The only tryptophan in this target, a bacterial four helix bundle protein, lay in a helical patch of aromatic and aliphatic side chains bordered by charged ones. A nanobody was modelled against that patch and altered one substitution at a time. Every structure and binding effect described here came from computational prediction, and none was measured.

Target sequence: MPHAFDKLEVWKRSFNLTLRIYLEFEKYPIYALREQILRSSLSIPSNIAEGAERSSNKDFIRFLHIAKGSSAELRTQLMLVEKLNNHSSKTVTEMIKELNEISSMLHGLIERLKQQL

Starting nanobody: QVQLVESGGGLVQPGGRLRLSCAASGFNSSMIMAQWYRQSPGTERELVAAILVEYGFTDYGDSVKGRFTISRDNAKTTVYLEMNSLKPEDTATYYCSAVISFRIYWGRGTQVTVSS

Computed backbone of the complex, before any changes:
Amino acid sequence: MPHAFDKLEVWKRSFNLTLRIYLEFEKYPIYALREQILRSSLSIPSNIAEGAERSSNKDFIRFLHIAKGSSAELRTQLMLVEKLNNHSSKTVTEMIKELNEISSMLHGLIERLKQQL
Amino acid sequence: QVQLVESGGGLVQPGGRLRLSCAASGFNSSMIMAQWYRQSPGTERELVAAILVEYGFTDYGDSVKGRFTISRDNAKTTVYLEMNSLKPEDTATYYCSAVISFRIYWGRGTQVTVSS
């Protein structure tokens, strides 16, 4: 059985990352990229929460895969922000590191749930 | 058109209690995330508490865990902050914030002062 603390921790970290992204990018001048970043960021904690409310581990795994896909999408979008700025900011670099950790946590959770099918 | 209005701030003694309210209006969609921030003069804004409104999942800043509780009403248009065991360090302007339709909105803030 996945430990309740484990799924809550990945949710908390993704939720906090989403807040940081909304604050950082709310006035980002490239509209189309901003919209994608905001959408991808919100998708991560939303899908973790949706999956956690499902009654089966099989459904939970499906939503966790969606969350993991959104984390990869967001990571790419943040890397594009760095390329467009011709430098890495400390804030964006920290966000990318946090995304990598969240993705690893999602992977581990998925694998643990698969062992319990 | 979206409006967030905080209320419930004031002066209270250490160890006291306050309940802040944030009434949200002017939108047809749903409030997805809501949070309370606070800021003292000369400091950066600090996340106090957050809630994923539909599911009720919450998170708290380390300095307020176990003392503060974020919640919402049944209509999911008002967000609360129950503040217990207040300390002088909790003195700040408290701001309600909400994510609605992929935008983040802010209230004007309400002052909380904890002083003997």
């Amino acid at each position: 059985m996945p430990h309740a603390f484990d799924k809550l921790e990945v949710w908390k970290r993704s939720f906090n990352l989403t807040l940081r992204i909304y604050l950082e990018f709310e006035k980002y001048p490239i509209y189309a990229l901003r919209e994608q970043i905001l959408r991808s960021s919100l998708s991560i904690p939303s899908n973790i929460a949706e999956g956690a409310e499902r009654s089966s581990n099989k459904d939970f795994i499906r939503f966790l895969h969606i969350a993991k896909g959104s984390s990869a999408e967001l990571r790419t979008q943040l890397m594009l922000v760095e390329k467009l700025n011709n430098h890495s900011s400390k804030t964006v670099t920290e966000m990318i590191k946090e995304l990598n950790e969240i993705s690893s946590m999602l992977h581990g959770l998925i694998e643990r749930l698969k062992q319990q099918l | 058109q979206v409006q967030l209005v905080e209320s419930g701030g004031g002066l209270v003694q250490p160890g006291g209690r306050l309940r802040l309210s944030c009434a949200a209006s002017g939108f047809n969609s749903s409030m997805i995330m809501a949070q309370w921030y606070r800021q003292s003069p000369g400091t950066e804004r600090e996340l106090v508490a957050a809630i994923l409104v539909e599911y009720g999942f919450t998170d708290y800043g380390d300095s307020v865990k176990g003392r503060f509780t974020i919640s919402r009403d049944n209509a999911k248009t008002t967000v609360y902050l129950e503040m217990n065991s207040l300390k002088p360090e909790d003195t700040a302007t408290y701001y309600c914030s909400a994510v609605i339709s992929f935008r983040i909105y802010w209230g004007r803030g309400t002052q909380v002062t904890v002083s003997s």

Numbering runs sequentially along each chain, without an antibody scheme. Initially, the binder's CDR1 lay against target F15, T18, L19 and L42, its CDR2 covered the area around target W11, F15 and A49, and its CDR3 reached target Y22, E26 and R39. Each step was made on the best design so far, called the template, and compared with it.

The first step, F57G in CDR2, was predicted to bind far more tightly. The phenylalanine had rested against target W11, A49 and A52, whereas glycine only grazed F5, D6, W11 and F15. New contacts appeared elsewhere: binder M33 reached target Y22, binder Y55 met target F5, and the backbone of binder T58 hydrogen-bonded to target D6. Removing the ring may have let the loop settle closer. This design became the template.

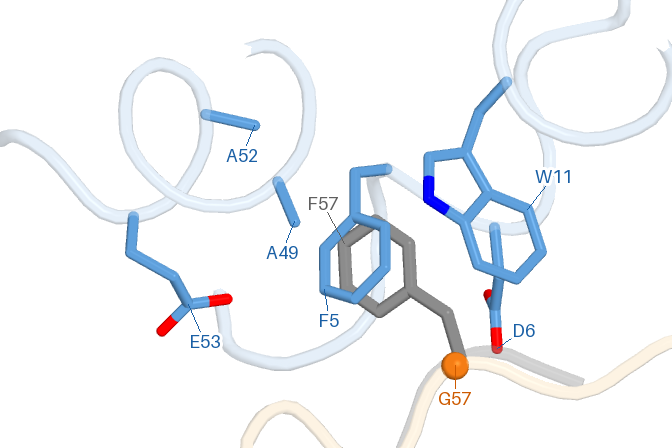
F57G near target F5, D6, W11, A49 and A52, with the old side chain gray, the new residue orange and target residues blue. Dashes in these pictures mark polar contacts in a single prediction; the text counts only contacts that most of the models share.

With V99F in CDR3, the prediction was essentially unchanged, so valine stayed. The ring kept valine's contact with target Y22 and added L19, but binder W106 lost its contact with target L23. One hydrophobic contact may simply have been traded for another.

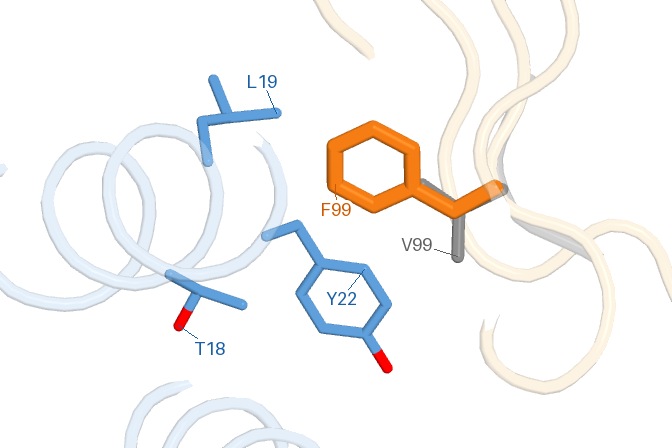
V99F beside target T18, L19 and Y22.

F102R, also in CDR3, scored level with the template and was not kept. Phenylalanine had lain against target E35, L38 and R39, with a backbone hydrogen bond to R34. Arginine engaged only E35, forming a salt bridge, while binder D59 lost its hydrogen bond to target N16 and binder W106 left target L23. The charge pair plausibly offset those losses.

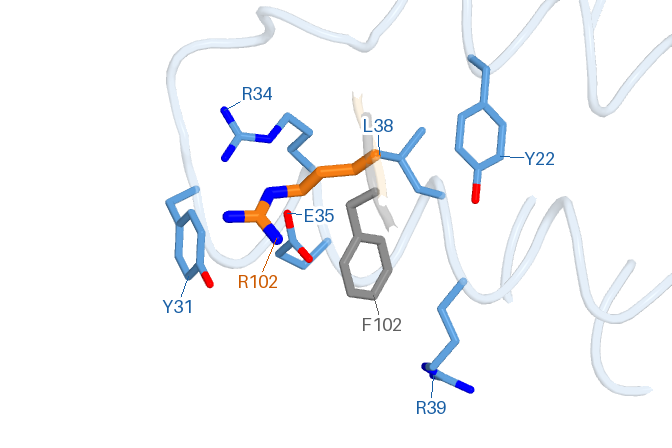
F102R with target R34, E35, L38 and R39.

F102I came out even in the prediction, leaving the template as it was. Isoleucine exchanged all of the phenylalanine's contacts for one with target Y31. This edge of the site apparently offered several comparable ways to place a side chain.

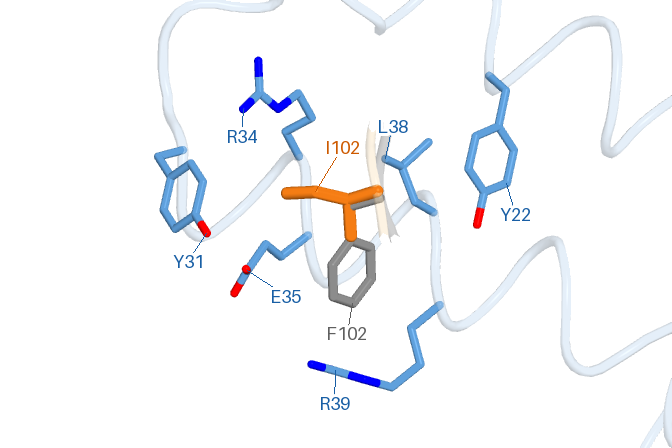
F102I with target Y31, R34, E35, L38 and R39.

In CDR2, Y55N was predicted to destabilize the complex severely. Tyrosine had touched target F5, A49 and E50 and hydrogen-bonded to E50. Asparagine retained F5 and a backbone hydrogen bond to target H3, but lost A49 and E50. Although polar, it was probably too short to span the gap.

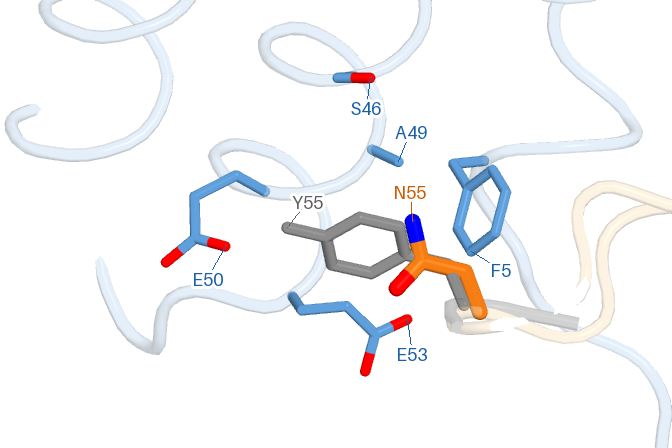
Y55N among target F5, S46, A49 and E50.

The predicted effect of G56N in CDR2 was positive, and it joined F57G in the template. Glycine and asparagine both merely brushed target D6, so the contacts did not explain the gain. An influence on the shape of the loop was one possibility.

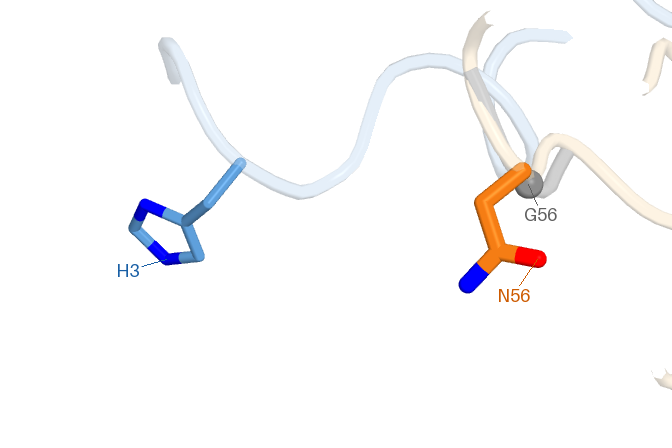
G56N shown with target H3.

T58A was neutral in the prediction and was not carried forward. This CDR2 position hydrogen-bonded to target D6 through its backbone, which alanine did as well, so the threonine side chain seemed dispensable.

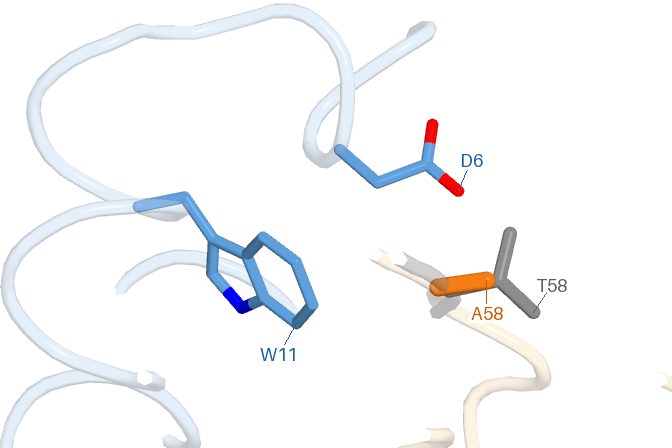
T58A next to target D6 and W11.

G57I scored far below the template. Glycine had sat in glancing contact with target F5, D6, W11 and F15, and with isoleucine the binder could not be placed reliably. Together with the original phenylalanine, this suggested that hydrophobic bulk here obstructed the fit, despite the aromatic surroundings.

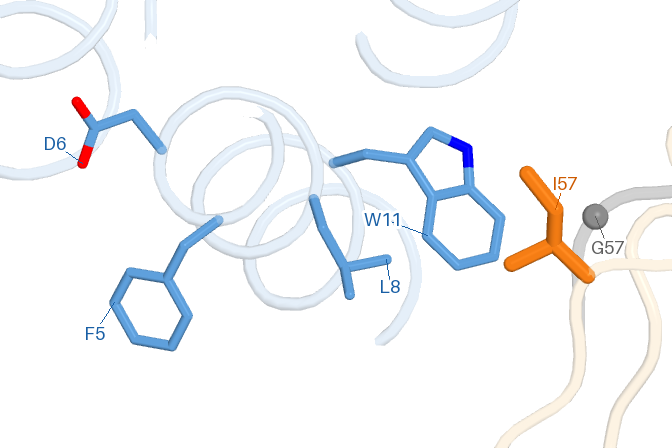
G57I near target F5, D6, L8 and W11.

Y55D was predicted to bind much more weakly. The template's tyrosine lay across target F5, S46, A49 and E50, hydrogen-bonding to the last, while the variant had no dependable binding geometry. Aspartate removed the ring and would presumably have brought a negative charge toward target E50.

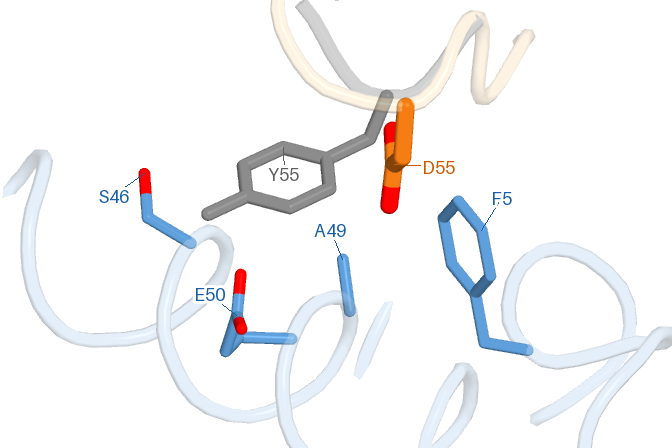
Y55D laid onto the earlier design's pose, with target F5, S46, A49 and E50.

Y55I came out far behind in the prediction. Isoleucine touched target F5 and made a backbone hydrogen bond to H3, but lost S46, A49 and E50. Binder F102 also lost its backbone bond to target R34. Hydrophobicity alone thus seemed a poor replacement for tyrosine's length, flat ring and hydroxyl.

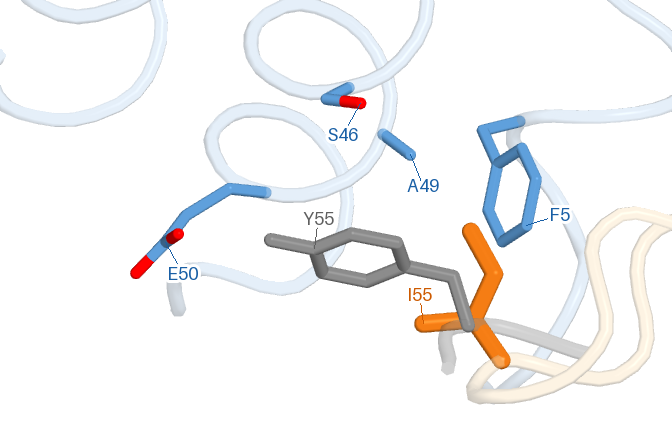
Y55I among target F5, S46, A49 and E50.

For G57D, the predicted effect was strongly negative. Glycine's light contacts gave way to a complex too uncertain to interpret. Repulsion from target D6 may have contributed, but aromatic, branched and acidic residues had all fared much worse than glycine. A lack of room, or a need for glycine's backbone freedom, fitted all three.

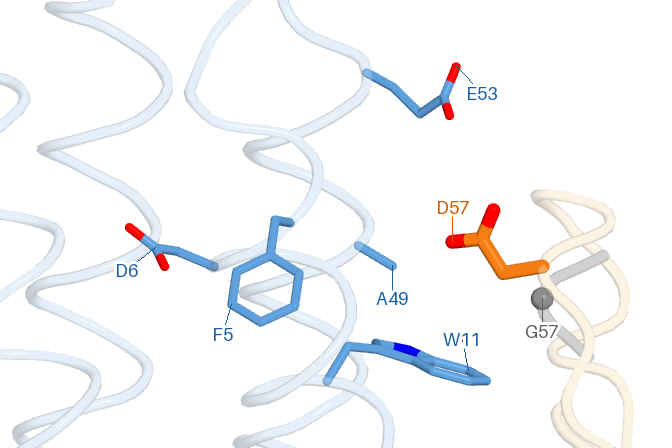
G57D near target F5, D6, W11, A49 and E53.

D59P in CDR2 was predicted to destabilize the complex greatly. Aspartate had leaned on target K12 and hydrogen-bonded to N16, and no trustworthy arrangement emerged with proline. Since the N16 bond had vanished under F102R without a net penalty, proline's rigid backbone and missing amide hydrogen were perhaps the larger problem.

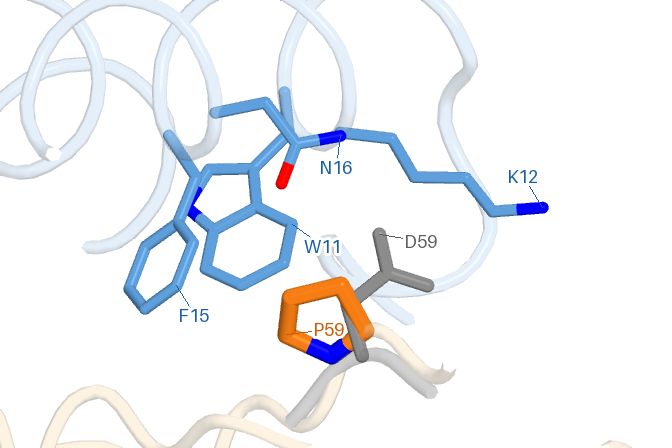
D59P facing target W11, K12, F15 and N16.

L52G, in the same loop, scored far below the template. Leucine had nestled against target W11 and F15, whereas glycine hardly reached F15. The binder shifted, its M33 losing target T18 and Y22 and its Y55 losing the hydrogen bond to target E50. The leucine therefore looked like a hydrophobic anchor that positioned other contacts.

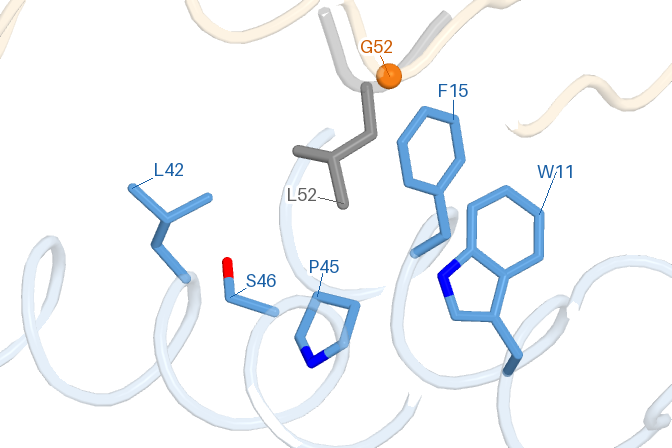
L52G with target W11, F15, L42, P45 and S46.

T58R made no appreciable difference to predicted binding, and threonine was retained. The backbone hydrogen bond to target D6 persisted, but arginine formed no salt bridge with that aspartate. As with alanine, the main chain appeared to do the work.

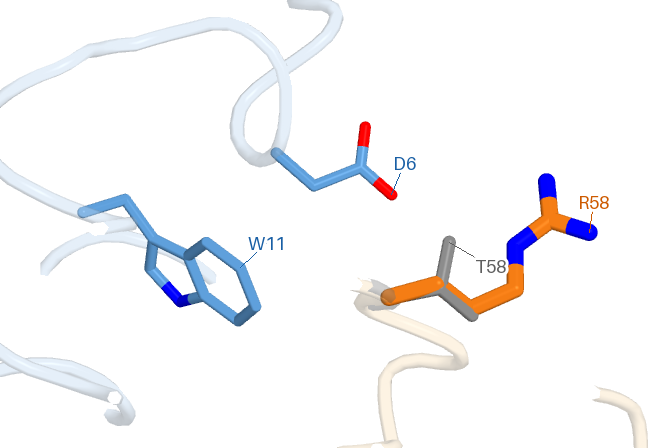
T58R next to target D6 and W11.

R103K in CDR3 roughly tied with the template in the prediction and was set aside. Arginine had only skimmed target R34, and lysine found no consistent partner, as might be expected at a peripheral position. Binder D59 again lost its bond to target N16 without evident cost.

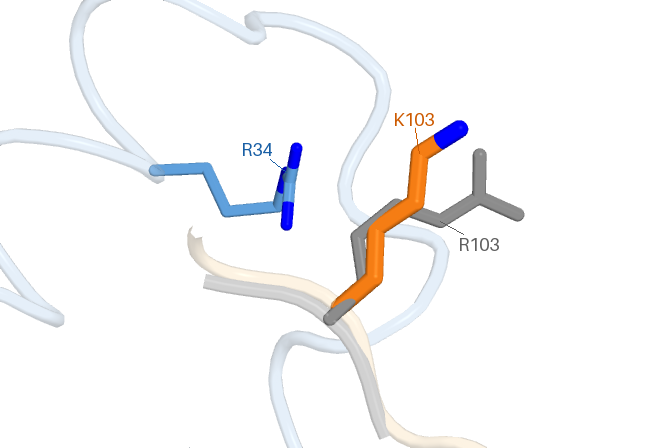
R103K near target R34.

I104F in CDR3 was predicted to bind more weakly. Phenylalanine preserved isoleucine's contacts with target Y22 and L23 and added a backbone hydrogen bond to E26, but binder F102 lost its hold on target R34 and R39. The larger ring may have displaced the loop, although those losses alone were an incomplete explanation, having been tolerated when F102 itself was replaced.

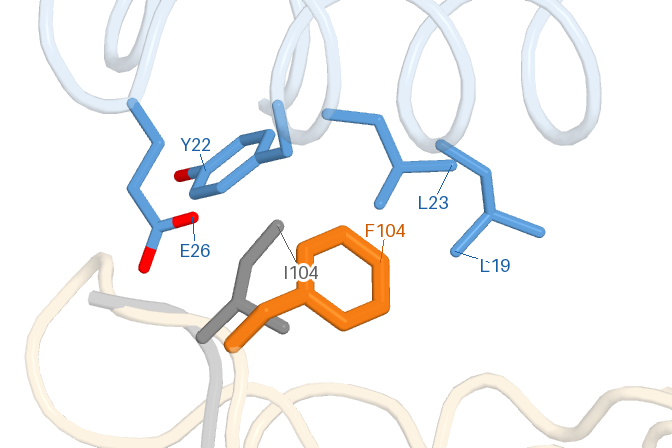
I104F beside target L19, Y22, L23 and E26.

L52R in CDR2 came out behind by a wide margin in the prediction. Leucine's fit against target W11 and F15 was replaced by no credible placement at all. A long, charged side chain probably suited this nonpolar surface poorly, and like glycine it lacked leucine's compact hydrophobic bulk.

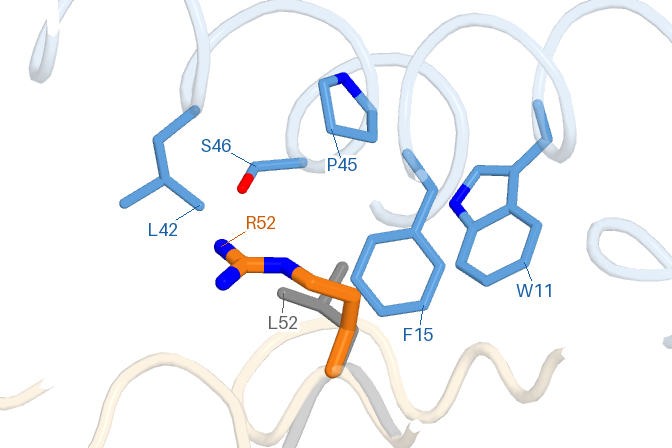
L52R laid onto the earlier design's pose, with target W11, F15, L42, P45 and S46.

The best design overall was G56N/F57G, predicted to bind far more tightly than the starting nanobody, with a confidently modelled interface.

Final nanobody: QVQLVESGGGLVQPGGRLRLSCAASGFNSSMIMAQWYRQSPGTERELVAAILVEYNGTDYGDSVKGRFTISRDNAKTTVYLEMNSLKPEDTATYYCSAVISFRIYWGRGTQVTVSS

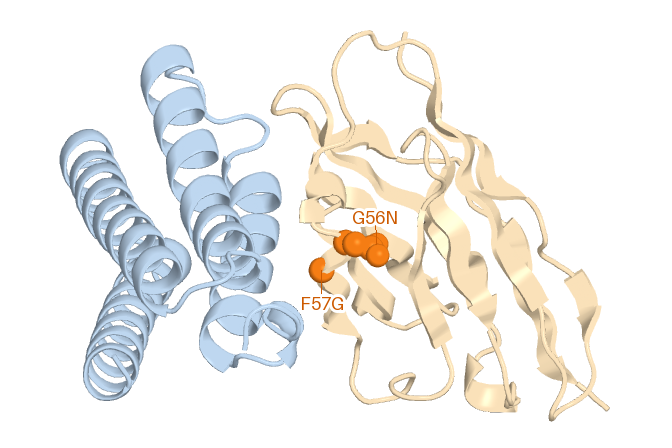
The whole final complex, with the target pale blue, the binder pale orange and G56N/F57G as orange spheres.

Against this target, the predictions favored a closely fitting CDR2. That meant a hydrophobic L52 against target W11 and F15, a tyrosine at binder position 55 stretching from target F5 to E50, asparagine at 56, and glycine at 57. Binder position 58 accepted varied side chains while its backbone bonded to target D6, and binder D59 faced target K12 and N16.

Nonpolar binder residues supplied most of the remaining interface: I32 at target L42, M33 across F15, T18, L19 and Y22, A50 at F15, and V99 and I104 around Y22. Binder positions 99, 102 and 103 tolerated the substitutions tried without benefiting. The predictions argued against a side chain at 57, a shorter nonaromatic residue at 55, glycine or arginine at 52, proline at 59, and aromatic bulk at 104.